The target is a glutamyl-tRNA amidotransferase from the Parcubacteria group, and the sequence shown may be only one domain of it. Enzymes of this family convert glutamate already attached to a transfer RNA into glutamine.

Target sequence: MALYDTIRQDMTNALKQKDEFRLGVLRMLVAALQNQEIEKHAKLVKSGKEPEPLNDEEVMAVIDRETKKRKEVAMGYEQAGRPDASSQEFAEAKILQMYLPERMHGDELRFAVKALYESVPETDRLQFGKVMQKISENLRGKADMSEVSVVLRELMQAR

The site lies mostly on helices, with P51 and R82 in loops. It mixes greasy and charged surface. M28, A31, I38, A42, V45, V73 and Y77 offer nonpolar contact; E39, E72, E89 and E92 are negative, while K46, R65, K69, R70 and R82 are positive.

The binder is a 93-residue miniprotein built from three helices.

Starting binder sequence: SREPYEFVRRFERLRDRALRILERYRPRFRRRGLGRVWRIVKNDFRRFFERRLALLFELVESPGDHDRLIRRVFRRLEKNARLQLEEARERLR

Folding the sequences together gives this model.
């Protein structure tokens, strides 16, 4: 079952259940997905190709972007002393995050970062940027890159 | 001589009008101490328009008849602008 179809079904279910909060979040997500569909359609037409629906990876990218925006707004509310508004934005972000695969954390993340670090040629291991590029190529979508950065800095400093 | 760029100019006027309407909310955000929230909302909205304007420009310059797709892009922009303005209003609650 395609992720976009799951989201549409969940929106329909939220409407039937009169879950107005979830419905509002999913309506905004579907609107963002429809915008991305038109963008993909236009690029394919420009290239002389037939329209294609969004694949799951493209859908997840939209979800990531929408989640990040709500977290940034939530932090803005927190800094302004508005914890109720901040909590509302975080609650919306949590609904969106349910559609994303679970990310690597803790010891699993440390193990993966260490293994990738050790796979980098010795001549590049002193250059944080080059090591970080290699690691991000392998862990994009599987881990939070800010957490990866922290773990890598700790690893490189422990020498 | 009706130029394909008429659609680009129509989008530019739509963008400018929508951003002016959104700008009318800025003093209310600032009075409530929400200046950072305002910048996040405005930058997201501006980026949305800029991305779609670039797409429209490329479609207008592409060979073929893209009128139906161009009209769909216009409708999406108008709908999105309305949604963003409502979101801004709700954040002032």
């Amino acid at each position: 079952m395609a992720l976009y179809d799951t989201i549409r079904q969940d929106m329909t279910n939220a409407l039937k259940q009169k879950d107005e909060f979830r419905l509002g979040v999913l309506r905004m997500l579907v609107a963002a997905l429809q915008n991305q569909e038109i963008e993909k359609h236009a690029k394919l037409v420009k290239s002389g190709k037939e329209p294609e629906p969004l694949n799951d990876e493209e859908v997840m990218a939209v979800i990531d972007r929408e989640t990040k925006k709500r977290k940034e707004v939530a932090m803005g509310y927190e800094q302004a002393g508005r914890p109720d508004a901040s909590s509302q934005e975080f609650a919306e972000a949590k609904i969106l995050q349910m559609y994303l695969p679970e990310r690597m954390h803790g010891d699993e993340l440390r193990f993966a970062v260490k293994a990738l670090y050790e796979s980098v040629p010795e001549t590049d291991r002193l250059q944080f940027g080059k090591v970080m590029q290699k690691i991000s190529e392998n862990l994009r979508g599987k881990a939070d890159m800010s957490e990866v950065s922290v773990v890598l800095r700790e690893l490189m400093q422990a020498r | 001589s009706r130029e394909p760029y008429e659609f680009v100019r129509r989008f530019e006027r739509l963008r400018d009008r929508a951003l002016r309407i959104l700008e009318r909310y800025r003093p209310r955000f600032r009075r409530r101490g929400l200046g950072r929230v305002w910048r996040i909302v405005k930058n997201d909205f501006r980026r949305f328009f800029e991305r779609r304007l670039a797409l429209l420009f490329e479609l207008v310059e592409s060979p073929g008849d893209h009128d139906r797709l161009i009209r769909r892009v216009f409708r999406r922009l108008e709908k999105n602008a309305r949604l963003q303005l409502e979101e801004a209003r709700e954040r002032l609650r």

Helix 2 of the binder lies along much of the site. Its V37 and I40 pack near the target's V73, its D44 pairs with K69, and its R52 and E58 form salt bridges with E39 and K46. Helix 3 adds V73 and R76 near the target's I38, and R91 near E89. L34, in the loop before helix 2, packs on Y77. None of these proteins was made or tested: the structures are computed, and every effect on binding is a prediction. Each mutant below is compared with the template, the best design so far.

The first mutant carried R72N and R91A, both in helix 3 of the binder. R72 only grazed the target's I38 and H41. R91 did more: it packed on V73 and Y77, formed a salt bridge with E89, and hydrogen-bonded to Y77 through its own backbone. R72N with R91A — predicted call: far worse. The template stayed as it was. The model gave no reliable pose for the mutant, so its new contacts are unknown. A likely factor is that alanine has no positive charge to offer E89, although the pair does not isolate R91A.

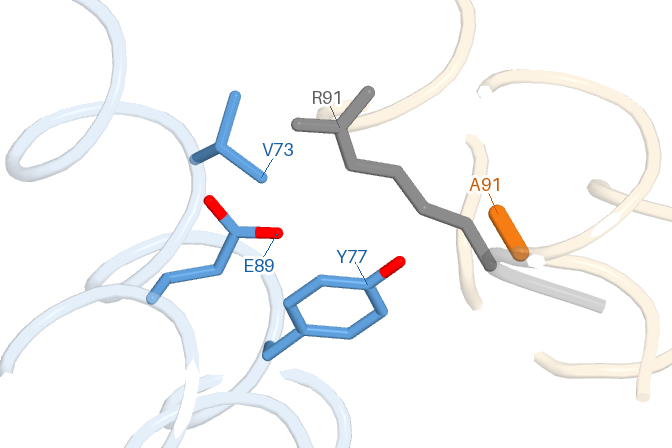
R91A in the binder, with the old side chain in gray, the new one in orange, and the target's V73, Y77 and E89 in blue. Each close-up shows one of several predicted models, with close polar atoms joined by dashes; some don't hold up in repeat predictions, and the text doesn't count them.

The second mutant combined R52Q in helix 2 with R76I in helix 3. R52 packed on the target's N35, hydrogen-bonded to that residue's backbone and formed a salt bridge with E39. R76 packed on Q34 and I38 and hydrogen-bonded to Q34, N35 and the backbone of A31. Once R52Q and R76I are in the sequence, affinity is predicted to be higher, and both mutations entered the template. Q52 had no lasting contact with the target, while I76 still packed on Q34 and I38. Nearby, the binder's N80 now packed on A31 and hydrogen-bonded to its backbone and to Q34. Isoleucine is nonpolar and so probably suits I38, but the gain belongs to the pair.

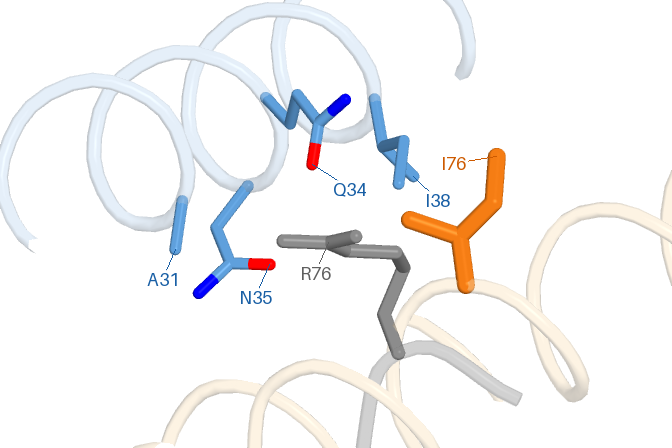
R76I in the binder, beside the target's A31, Q34, N35 and I38.

Next came four mutations: R32K in helix 1, D44G and E58L in helix 2, and R91F in helix 3. R32 had only slight contact with R82, and E58 only slight contact with K46. D44 packed on K69 and formed a salt bridge with it. R91 formed salt bridges with E89 and E92, packed on E89 and kept its backbone hydrogen bond to Y77, though it lay near the like charge of R70. Computed for R32K, D44G, E58L and R91F together: much weaker binding to the target. The template was kept. Again no trustworthy pose emerged. Glycine and phenylalanine are uncharged, so the salt bridges of D44 and R91 could not persist, which may explain much of the loss without dividing it among the four.

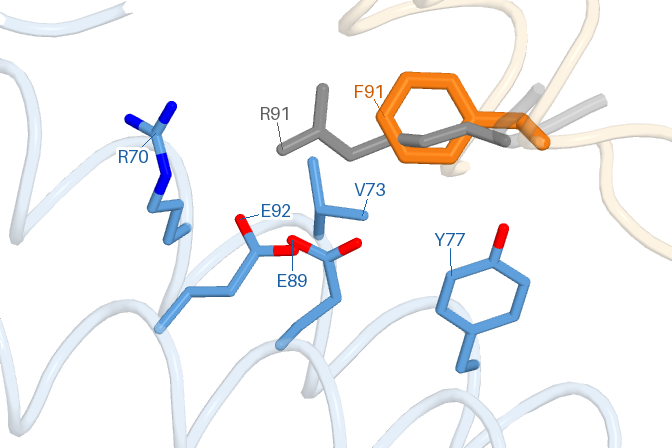
R91F in the binder, near the target's R70, V73, Y77, E89 and E92.

The following mutant carried V37M in helix 2 and N80I in helix 3. V37 packed on the target's G76 and Y77. N80 packed on A31 and hydrogen-bonded to its backbone and to Q34 and N35. In the model, V37M with N80I renders the binder far less sticky toward the target, so neither was carried forward. M37 kept the contacts with G76 and Y77 and added V73. I80 packed on A31 and N35 but made no hydrogen bonds, as expected of a side chain with no polar group. That loss is a plausible cause, though V37M may have contributed.

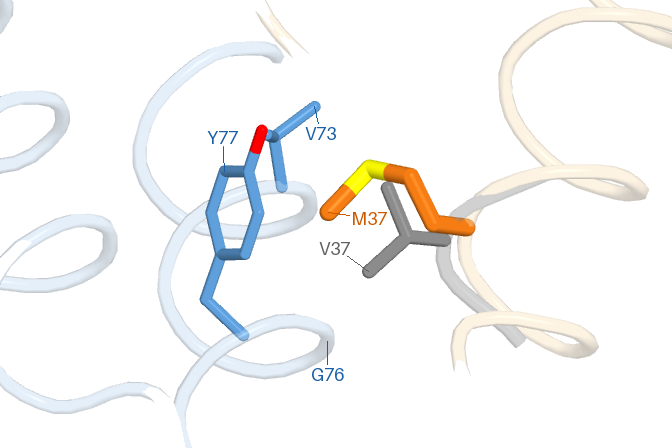
V37M in the binder, facing the target's V73, G76 and Y77.

N43R and P63Y, both in helix 2, were tried next. Neither N43 nor P63 had a steady contact with the target. N43R with P63Y — predicted call: better. Both joined the template. R43 formed a salt bridge with the target's E72, and Y63 packed on V45. There was a cost, because the binder's D44 lost its contacts with K69 and now lay near E72, a like charge. An opposite-charge pairing and an added aromatic contact could each have helped; the pair does not show which mattered.

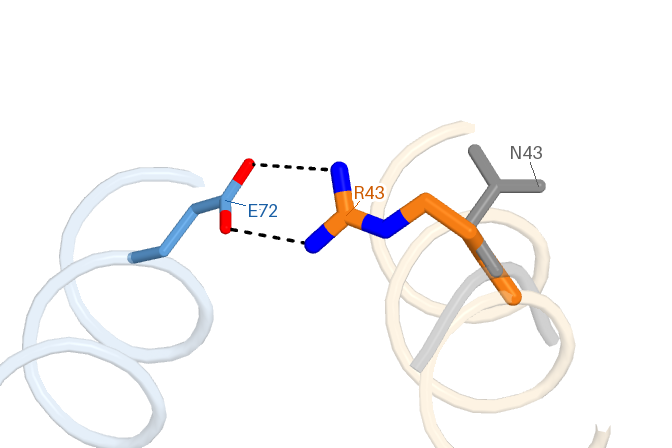
N43R in the binder, beside the target's E72.

Another mutant paired E58D in helix 2 with R91G in helix 3. E58 formed a salt bridge with K46. R91 packed on V73 and E89, paired with E89 and held Y77 through its backbone, again near R70. Once E58D and R91G are in the sequence, affinity is predicted to be lower, and the template did not change. D58, with a shorter side chain, scarcely reached K46. G91 kept only the backbone hydrogen bond to Y77. Losing charge pairing at both positions is the likely reason.

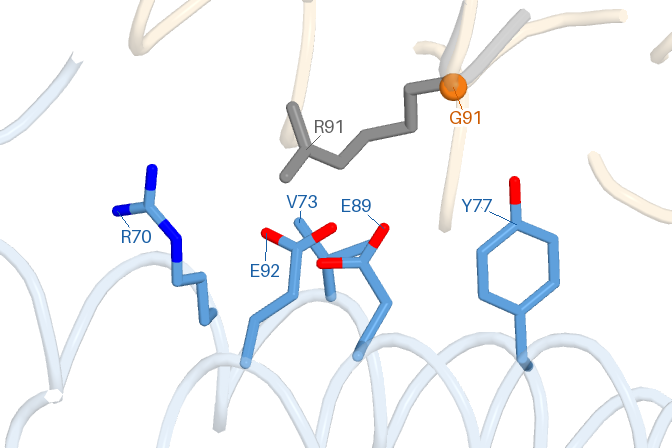
R91G in the binder, near the target's R70, V73, Y77, E89 and E92.

L34F, in the loop before helix 2, was then combined with R91D in helix 3. L34 packed on Y77 and R82, and R91 had the same contacts as in the previous comparison. Computed for L34F with R91D: much weaker binding to the target. The template was retained. The model settled on no dependable pose. Aspartate would put a negative charge where arginine had paired with E89, so repulsion is a reasonable inference, but the part played by L34F is unknown.

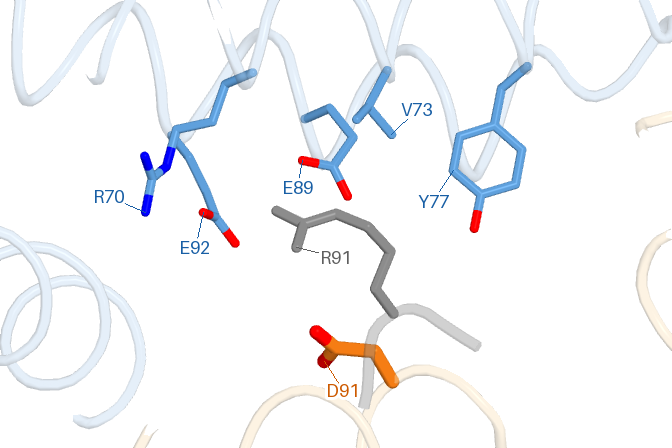
R91D laid onto the earlier design's pose, with the target's R70, V73, Y77, E89 and E92.

The next mutant held L34I, at the same loop position, and E86R in helix 3. L34 packed on Y77 and R82, while E86 formed a salt bridge with the target's R27. In the model, L34I with E86R renders the binder about as sticky toward the target as before, and the template stayed the same. I34 kept both contacts and added A80. R86 now sat near R27, a like charge. Isoleucine is similar to leucine in size and greasiness, which fits the result at that position. The contacts do not explain why losing the salt bridge cost so little.

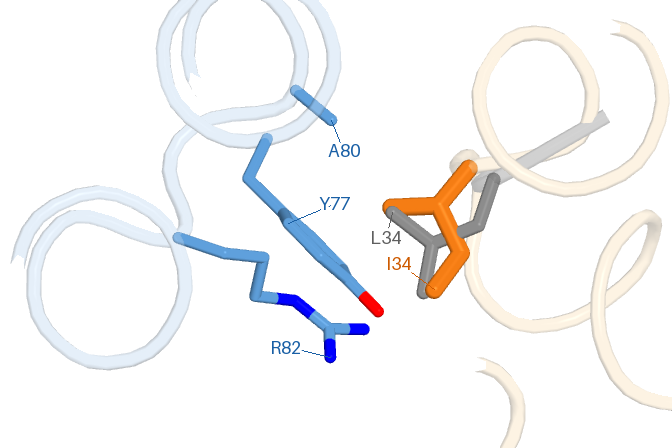
L34I in the binder, against the target's Y77, A80 and R82.

R51F in helix 2 and K79E in helix 3 followed. R51 formed a salt bridge with E39 while lying near the like charge of R65. K79 had only a slight contact with Q34. R51F with K79E — predicted call: far worse. Neither was adopted. F51 packed on N35 and E39, but E79 had no steady contact. Phenylalanine cannot pair with the charge on E39, which probably hurt, although K79E was present too.

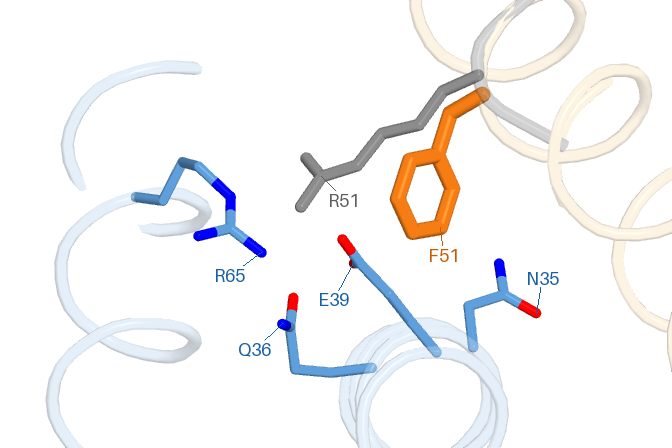
R51F in the binder, near the target's N35, Q36, E39 and R65.

Four mutations then came together: R32Y in helix 1, L34G in the loop, and N80G and E87T in helix 3. R32 lay near R82, a like charge, and L34 packed on Y77 and R82. N80 packed on A31 and hydrogen-bonded to its backbone, Q34 and N35. E87 packed on M28 but lay near the negative E92. Once R32Y, L34G, N80G and E87T are in the sequence, affinity is predicted to be lower, and the template was left alone. The binder shifted on the target. G34 lost its contacts, G80 kept only a backbone hydrogen bond to N35, Y32 gained one to R82, and T87 packed on M28 and A31. Glycine has no side chain to replace those of L34 and N80, a likely reason for the loss, but the four effects cannot be separated.

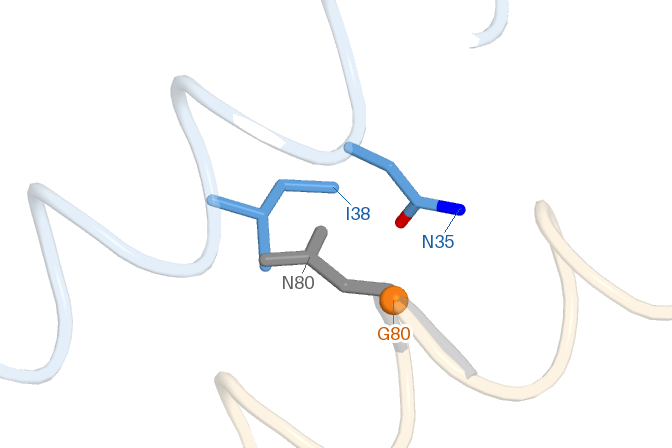
N80G near the target's N35 and I38, with the old binder laid onto the new pose.

L55Y in helix 2 was next paired with R91Q in helix 3. L55 packed on I38 and E39. R91 still paired with E89, packed on it and V73, and held Y77 through its backbone. Computed for L55Y with R91Q: much weaker binding to the target. The template carried on unchanged, and the mutant's pose was too uncertain to read. Glutamine is polar but uncharged, so it could not replace the salt bridge with E89. The bulk of tyrosine may also have been a problem.

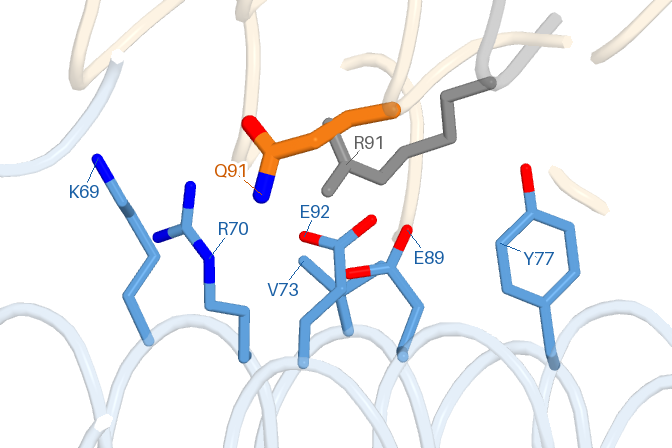
R91Q in the binder, near the target's K69, R70, V73, Y77, E89 and E92.

The next mutant combined R43Q in helix 2 with I76T in helix 3. R43 formed a salt bridge with E72, and I76 packed on I38. In the model, R43Q with I76T renders the binder less sticky toward the target, so both were set aside. Q43 had no steady contact. T76 still packed on I38, and D44 regained its salt bridge with K69. Threonine is smaller and more polar than isoleucine, perhaps a poorer match for I38, but the lost pairing with E72 could also have counted.

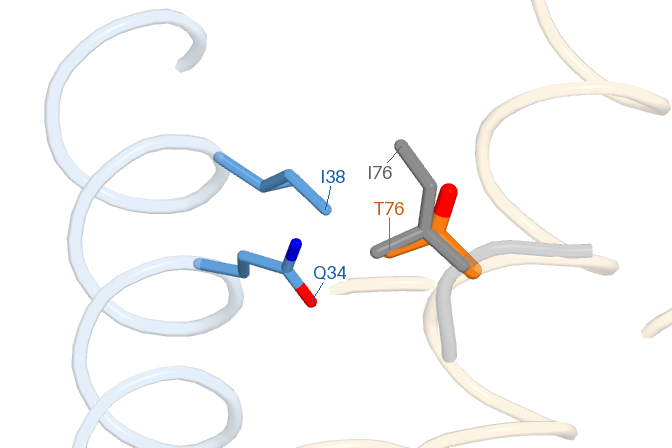
I76T in the binder, beside the target's Q34 and I38.

F29W in helix 1 and R51K in helix 2 came next. F29 just reached Y77, while R51 paired with E39 and lay near R65. F29W with R51K — predicted call: no real difference. The template stood. W29 packed on Y77, and K51 kept the pairing with E39 as well as the closeness to R65. Lysine carries the same positive charge as arginine, which would explain why position 51 tolerated the change.

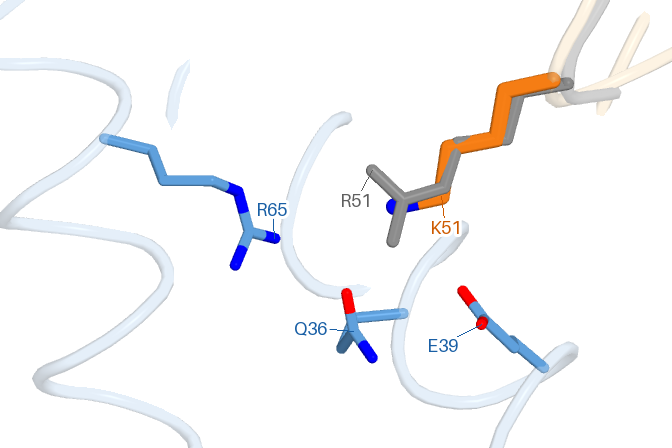
R51K in the binder, near the target's Q36, E39 and R65.

V37L in helix 2 was then joined by Q84L in helix 3. V37 packed on G76 and Y77, and Q84 packed on M28. Once V37L and Q84L are in the sequence, affinity is predicted to be much lower, and the template did not move. L37 packed on V73 and Y77 but no longer on G76, while L84 lost its contact. Leucine is larger than valine, as is methionine, so a limit on size at position 37 would fit both mutants there. Neither tested it alone.

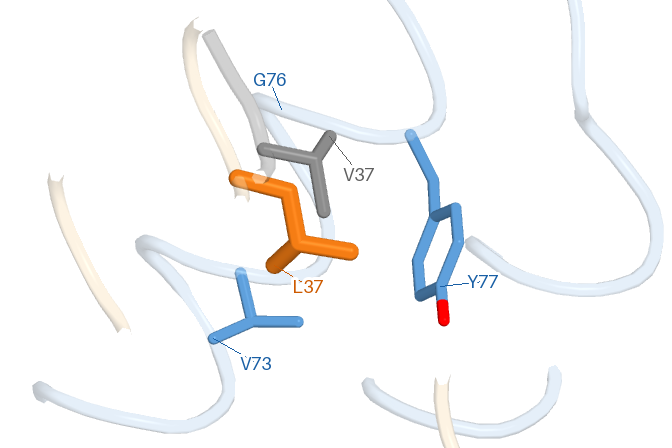
V37L in the binder, facing the target's V73, G76 and Y77.

Another four-part mutant carried R24E in helix 1, L55A in helix 2, and L69F and E87R in helix 3. R24 and L69 had no steady contact. L55 packed on I38 and E39, and E87 packed on M28 near the like charge of E92. Computed for R24E, L55A, L69F and E87R together: tighter binding to the target. All four entered the template. A55 kept both contacts, F69 packed on H41, and R87 packed on M28 while forming salt bridges with E89 and E92. E24 still touched nothing. Replacing a negative charge with a positive one beside two glutamates is a plausible source of the gain, but no single mutation can claim it.

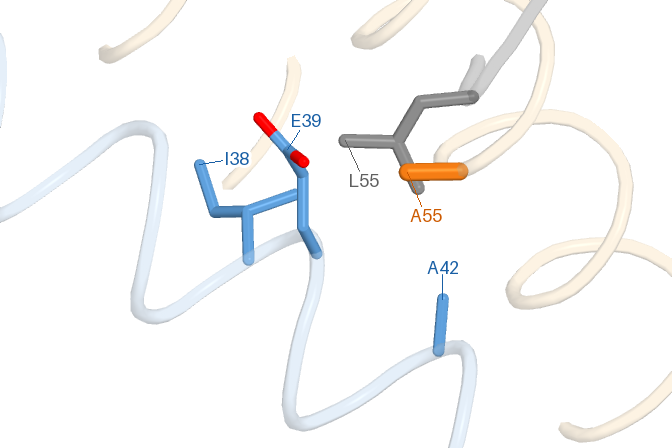
L55A in the binder, beside the target's I38, E39 and A42.

Q52A in helix 2 was tried with E78R in helix 3. Q52 now packed on N35 and E39 and hydrogen-bonded to E39, while E78 had no steady contact. In the model, Q52A with E78R renders the binder no more or less sticky toward the target, so the template was kept. Neither A52 nor R78 had a lasting contact. The contacts of Q52 therefore seem to add little, unless E78R masked a loss.

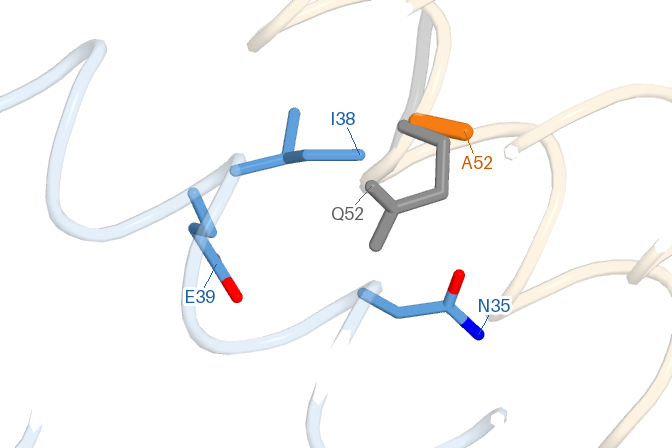
Q52A in the binder, near the target's N35, I38 and E39.

L34V in the loop was combined with R43D in helix 2. L34 packed on Y77, and R43 formed a salt bridge with E72. L34V with R43D — predicted call: about the same. The template was not replaced. V34 still packed on Y77, as another greasy side chain might. D43 lost the pairing with E72, but D44 regained its salt bridge with K69, which may have compensated.

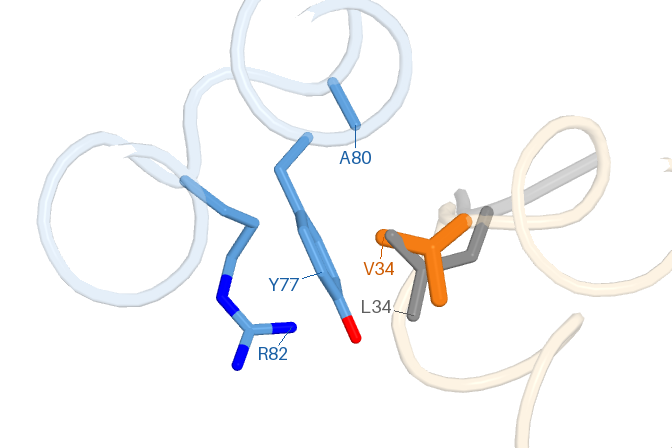
L34V in the binder, against the target's Y77, A80 and R82.

The best design overall was therefore the template with R24E, N43R, R52Q, L55A, P63Y, L69F, R76I and E87R. Its predicted binding is far better than that of the starting binder, and its modelled interface is confident.

Final binder sequence: SREPYEFVRRFERLRDRALRILEEYRPRFRRRGLGRVWRIVKRDFRRFFERQLAALFELVESYGDHDRFIRRVFRILEKNARLQLERARERLR

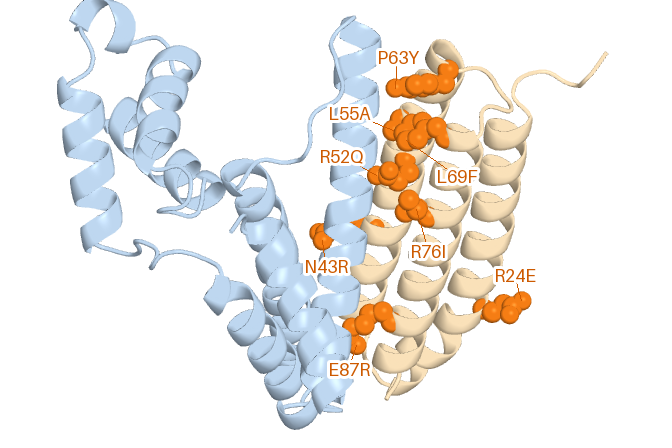
The whole final complex, with the target in pale blue, the binder in pale orange, and the side chains that differ from the start as orange spheres.

The predictions favor a binder that matches both the charges and the greasy patches of this target. The most consistent signal is at position 91, where arginine pairs with E89. Alanine, phenylalanine, glycine, aspartate and glutamine all came with weaker predicted binding, though always alongside other mutations. Position 51 favors a positive charge facing E39: lysine was tolerated, whereas phenylalanine appeared in a much poorer mutant. Arginine at 87, near E89 and E92, belonged to an improved set. Acidic side chains at 44 and 58 suit K69 and K46, but their separate value was not isolated.

Greasy contacts need the right size. Valine at 37 looks preferable to leucine or methionine, and isoleucine at 76 suits I38 better than the more polar threonine appears to. At 34, leucine, isoleucine and valine all seem acceptable against Y77; glycine and phenylalanine occurred only in poorer mutants. Alanine is sufficient at 55, where tyrosine came with a large loss. Asparagine at 80 is worth keeping for its hydrogen bonds around A31, Q34 and N35.

Some positions look more forgiving. Position 52 can apparently lose its contacts, and the evidence for arginine at 43 is mixed, since aspartate was tolerated there in one pair. The main things to avoid are removing positive charge near E39 and E89, adding bulk at 37, and giving up the polar side chain at 80.